# Antibody changes against peroxisomal protein 2

The target is peroxisomal protein 2 from *Schizosaccharomyces pombe*.

Target sequence: MTHNTMLQRFNGLLEPTHLYIVSVVAYSACNRPDKISGIAKEAMEHVGPSIYPKLREALVKSSPLVGFPRTINSLREMTTNIPPPFPDEFARAADADIDTGKRGKIYFEKTYGKVTQRVLRSMQSSSLDLANIALDYAYGKVLSFNEVVSPLETSLMIIAALVPQDVNPQLRGHLKGALNHGATKEQVMSARNIALEISKECGIQFKGDIETL

Starting antibody Fv, numbered sequentially along each chain: VH: EVQLVQSGAEVKKPGSSVKVSCKASGYRFSDYAISWVRQAPGQGLEWMGVIIPIGGAANYAQKFQGRVTITADESTSTAYMELSSLRSEDTAVYYCARDQAWGWGYFDYWGQGTLVTVSS VL: NFMLTQPHSVSESPGKTVTISCTRSSGSIADHYVQWYQQRPGSAPTTVIYEDNQRPSGVPDRFSGSIDSSSNSASLTISGLKTEDEADYYCQSWDSSNHEWVFGGGTKLTVL

Every structure and outcome here is computed, and none is measured.

## Round 1

Q: How does light-chain W94H, in CDR-L3, affect the starting design?

A: Predicted affinity is far lower, so the starting design remains the baseline. The tryptophan rests against target R118, while the histidine cannot be placed reliably. A broad aromatic ring suits arginine's flat, positively charged end, and the smaller ring probably offers too little surface.

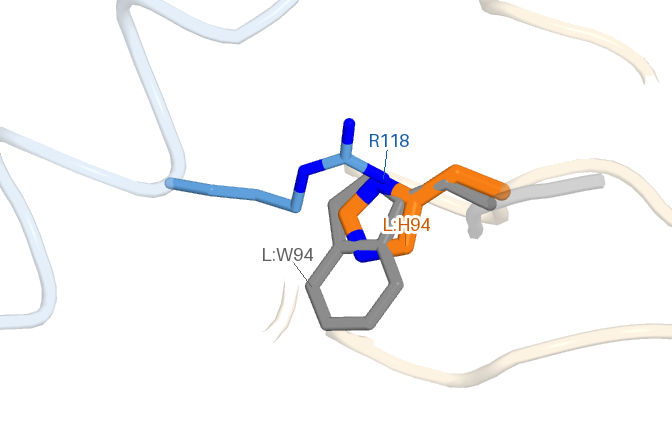
Light-chain W94H beside target R118, with the old side chain gray, the new one orange and the target blue. Here and below, any dashes link polar atoms that lie close in one sampled model; the text follows the consensus of the predictions, so the two can differ.

## Round 2

Q: What does heavy-chain A101Y do in CDR-H3?

A: It outperforms the baseline in silico and is carried forward. Both residues touch target P169, but tyrosine may cover more of the nonpolar proline ring. Elsewhere, heavy-chain R28 gains a hydrogen bond to the backbone of target D166, and heavy-chain G103 loses its backbone bond to target R118.

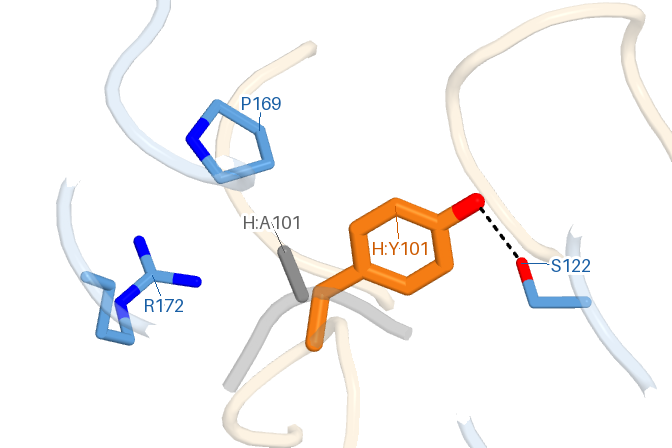
Heavy-chain A101Y with target S122, P169 and R172.

## Round 3

Q: How does a larger ring, heavy-chain Y101W, compare?

A: Predicted affinity is about the same, and tyrosine stays. Tryptophan trades contact with target P169 for a backbone hydrogen bond to target R118. Its loop neighbors gain contacts, but losses include the salt bridge from heavy-chain D99 to target R118, so the effects may cancel.

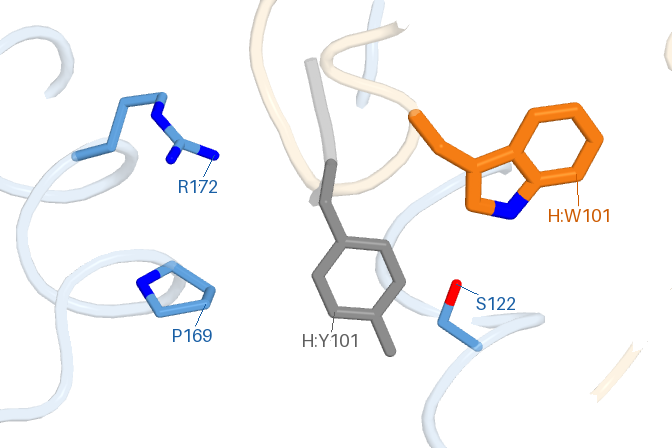
Heavy-chain Y101W with target S122, P169 and R172.

## Round 4

Q: What follows from heavy-chain N59T, in CDR-H2?

A: The variant runs level with the baseline in silico and is not kept. Asparagine only grazes target R121, and threonine makes no lasting contact. Despite some shifts in other loops, this position seems too peripheral to contribute much.

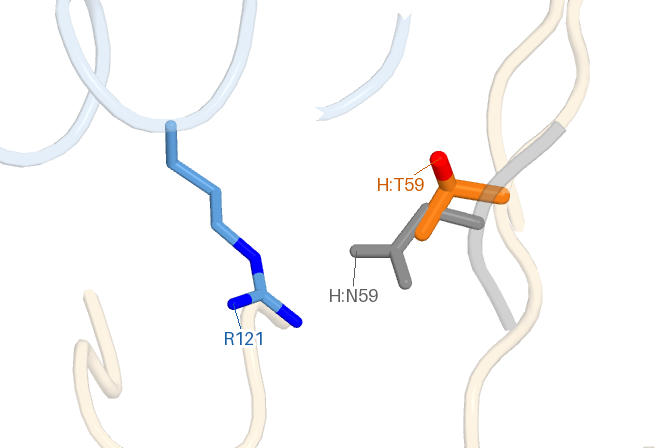
Heavy-chain N59T near target R121.

## Round 5

Q: Heavy-chain Y101I replaces the ring with a branched hydrocarbon. How does it fare?

A: Predicted affinity is slightly higher, and isoleucine enters the baseline. It lies against target P169 as tyrosine does, while heavy-chain W104 gains contact with target Y112. This suggests that nonpolar bulk can serve beside the proline without being aromatic.

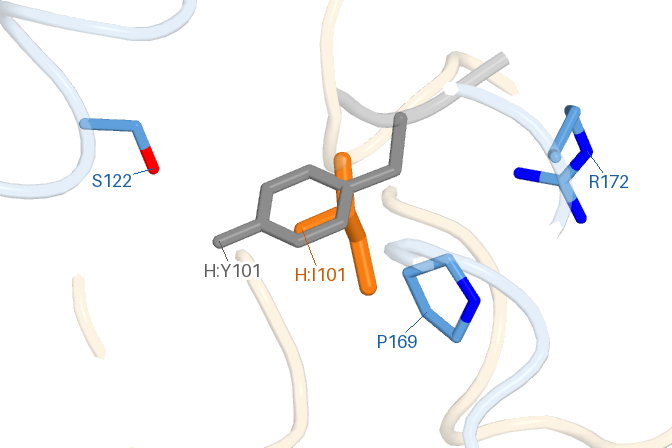
Heavy-chain Y101I with target S122, P169 and R172.

## Round 6

Q: What happens when heavy-chain I101L moves the side chain's branch point?

A: Little changes in silico, so isoleucine stays. Leucine keeps the contact with target P169, which appears to accept either of these similarly sized, nonpolar shapes.

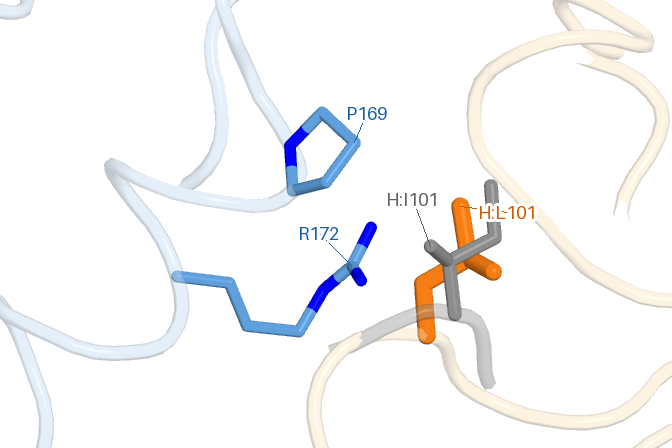
Heavy-chain I101L with target P169 and R172.

## Round 7

Q: What is the effect of heavy-chain W102I, next along CDR-H3?

A: Predicted affinity holds roughly steady, and the baseline keeps tryptophan. Isoleucine preserves the contacts with target V119 and P169 but gives up M123 and Q170. Heavy-chain Y32 also leaves target R172. A new backbone hydrogen bond from heavy-chain G55 to target S126 may compensate, though the contacts do not fully explain the tie.

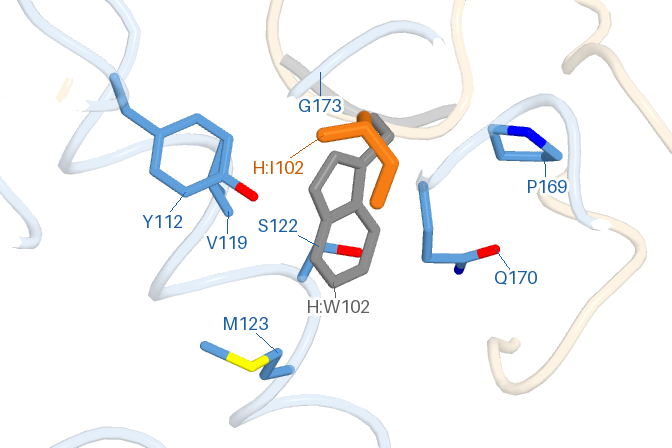
Heavy-chain W102I among target residues including V119, M123, P169 and Q170.

## Round 8

Q: Heavy-chain G105S adds a small polar side chain to CDR-H3. What results?

A: It performs much like the baseline in silico, and glycine stays. Glycine scarcely reaches target R118, whereas serine presses against it and forms a hydrogen bond. Heavy-chain W104 meanwhile loses contact with target G173. An added hydrogen bond need not pay off, since polar groups must shed water to form it.

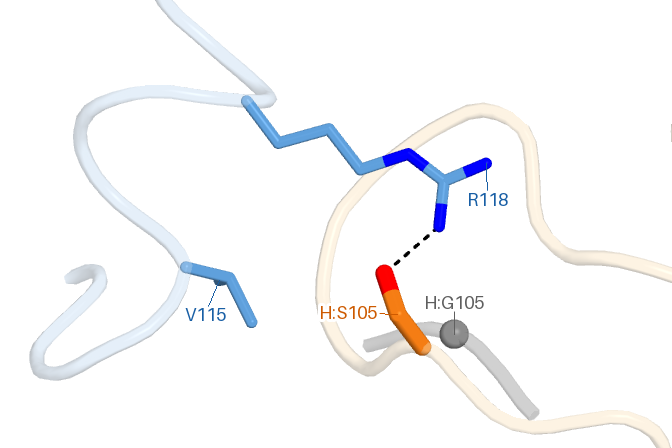
Heavy-chain G105S with target V115 and R118.

## Round 9

Q: What results from an acidic side chain there, heavy-chain G105D?

A: Predicted affinity is higher, making this the new baseline. Where glycine hardly engages, aspartate forms a salt bridge with target R118 and sits against target V115. The loop's contacts shift too: the backbones of heavy-chain I101 and G103 bond to target R172 and K176, respectively, and heavy-chain W104 leaves target Y112, V115 and G173 for R172. Given serine's tie, charge pairing is the likely advantage.

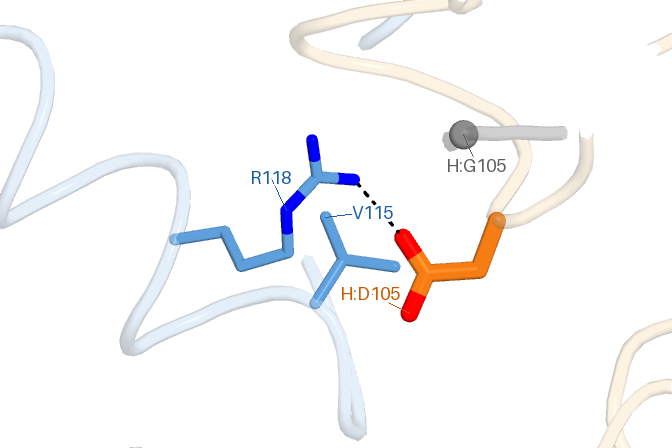
Heavy-chain G105D with target V115 and R118.

## Round 10

Q: How do heavy-chain Q100L and W104Y, both in CDR-H3, perform together?

A: They leave predicted affinity essentially unchanged, and the pair is set aside. Leucine settles against target R172, which glutamine only brushes. Tyrosine retains tryptophan's contacts with target R172 and K176. Heavy-chain W102, however, loses touch with target Y112 and Q170, possibly offsetting any gain.

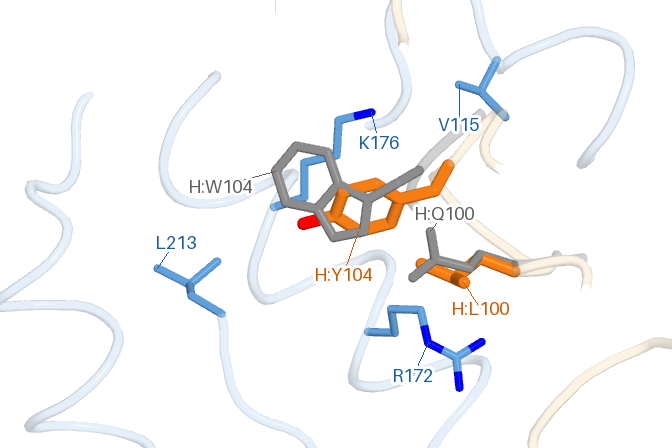
Heavy-chain Q100L and W104Y with target V115, R172, K176 and L213.

## Round 11

Q: What comes of pairing heavy-chain D105Q with light-chain D31Y, in CDR-L1?

A: The pair slightly underperforms in silico and is dropped. Glutamine still touches target V115, but a hydrogen bond replaces the salt bridge to target R118. Light-chain position 31 only skims target K114 with either residue. Losing the salt bridge is a plausible cause, although this round cannot separate the changes.

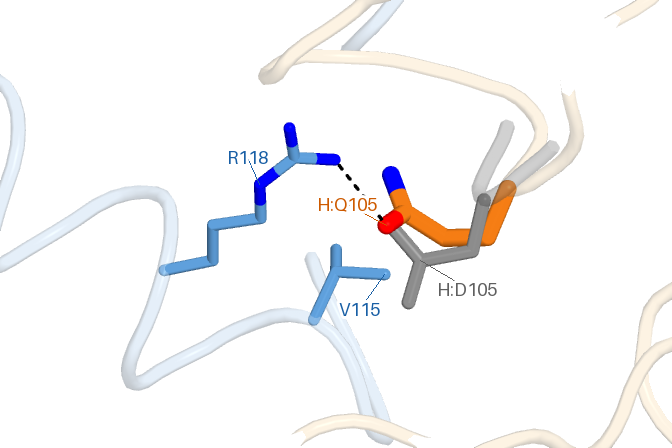
Heavy-chain D105Q with target V115 and R118.

## Round 12

Q: How does the combination of heavy-chain I101Y and W104Y compare?

A: It slightly outperforms the baseline in silico, and both changes are kept. Position 101 exchanges a backbone hydrogen bond to target R172 for contact with target P169, while position 104 stays against target R172 and K176. Heavy-chain Q100 now bonds to target R172 through its backbone, and heavy-chain W102 turns its contact with target Y112 into a hydrogen bond. Neither change can take sole credit. Since isoleucine edges out tyrosine in round 5, the preference at 101 may depend on the surrounding loop.

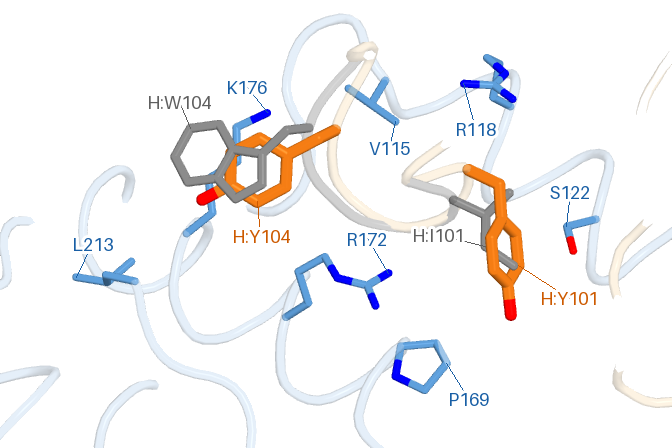
Heavy-chain I101Y and W104Y among target residues including P169, R172 and K176.

## Round 13

Q: What happens with heavy-chain Y101L plus light-chain Y33M, in CDR-L1?

A: Predicted affinity is far lower, and the baseline stands. Leucine loses tyrosine's contact with target P169 and only just reaches R118 and R172. Methionine keeps the light-chain tyrosine's contact with target K114 but loses V115. Leucine's tie in round 6 casts suspicion on Y33M, but leucine touches P169 in that setting, so either change or both could be responsible.

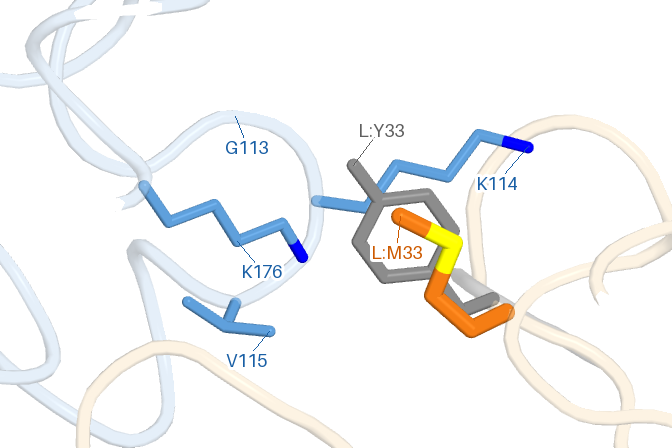
Light-chain Y33M with target G113, K114, V115 and K176.

## Round 14

Q: What does heavy-chain D105Q do alone on this baseline?

A: It underperforms by a wide margin in silico, so aspartate stays. Contact with target V115 survives, but the salt bridge to target R118 again becomes a hydrogen bond. Heavy-chain R28 also loses target K207 and G208, and heavy-chain Q100 loses its backbone bond to target R172. This isolated change supports a role for the negative charge. The milder loss in round 11 may reflect its different loop or accompanying change.

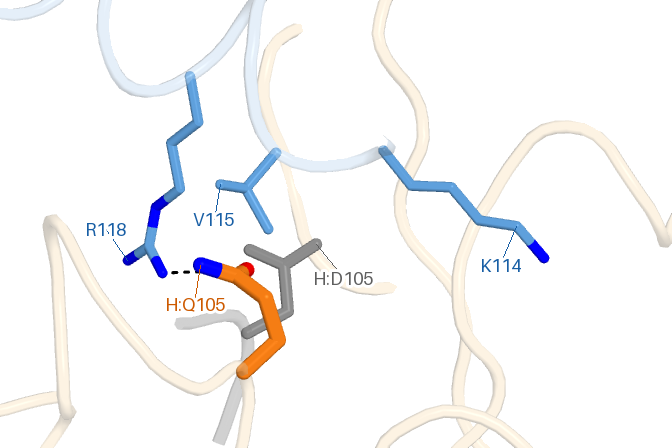
Heavy-chain D105Q with target K114, V115 and R118.

## The overall best design

The round 12 design is the best, with far higher predicted affinity than the start, from which it differs by heavy-chain A101Y, W104Y and G105D.

Final sequence: VH: EVQLVQSGAEVKKPGSSVKVSCKASGYRFSDYAISWVRQAPGQGLEWMGVIIPIGGAANYAQKFQGRVTITADESTSTAYMELSSLRSEDTAVYYCARDQYWGYDYFDYWGQGTLVTVSS VL: NFMLTQPHSVSESPGKTVTISCTRSSGSIADHYVQWYQQRPGSAPTTVIYEDNQRPSGVPDRFSGSIDSSSNSASLTISGLKTEDEADYYCQSWDSSNHEWVFGGGTKLTVL

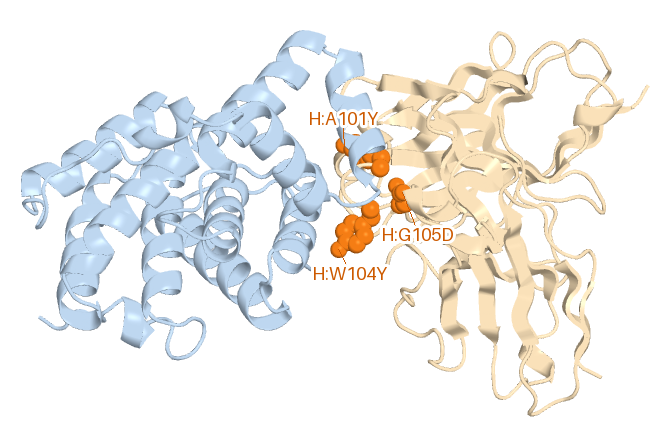
The final complex, with the target pale blue, the binder pale orange and side chains that differ from the start as orange spheres.

## What this target wants

The predictions favor acidic and aromatic side chains around the target's basic residues. Target R118 is central, pairing with heavy-chain D99 and D105 and lying against light-chain W94 and W101. Further salt bridges, untested here, join light-chain E51 to target K176, light-chain D52 to target K114, and heavy-chain R28 to target D166.

Beside target P169, the predictions favor more bulk than alanine at heavy-chain 101, with tyrosine or isoleucine slightly ahead depending on context. Heavy-chain 102 accepts tryptophan or isoleucine against target V119 and P169, and heavy-chain 104 accepts tryptophan or tyrosine against target R172 and K176.

In silico, the changes to avoid are shrinking light-chain W94 to histidine, neutralizing heavy-chain D105 to glutamine, and replacing heavy-chain Y101 and light-chain Y33 together with leucine and methionine.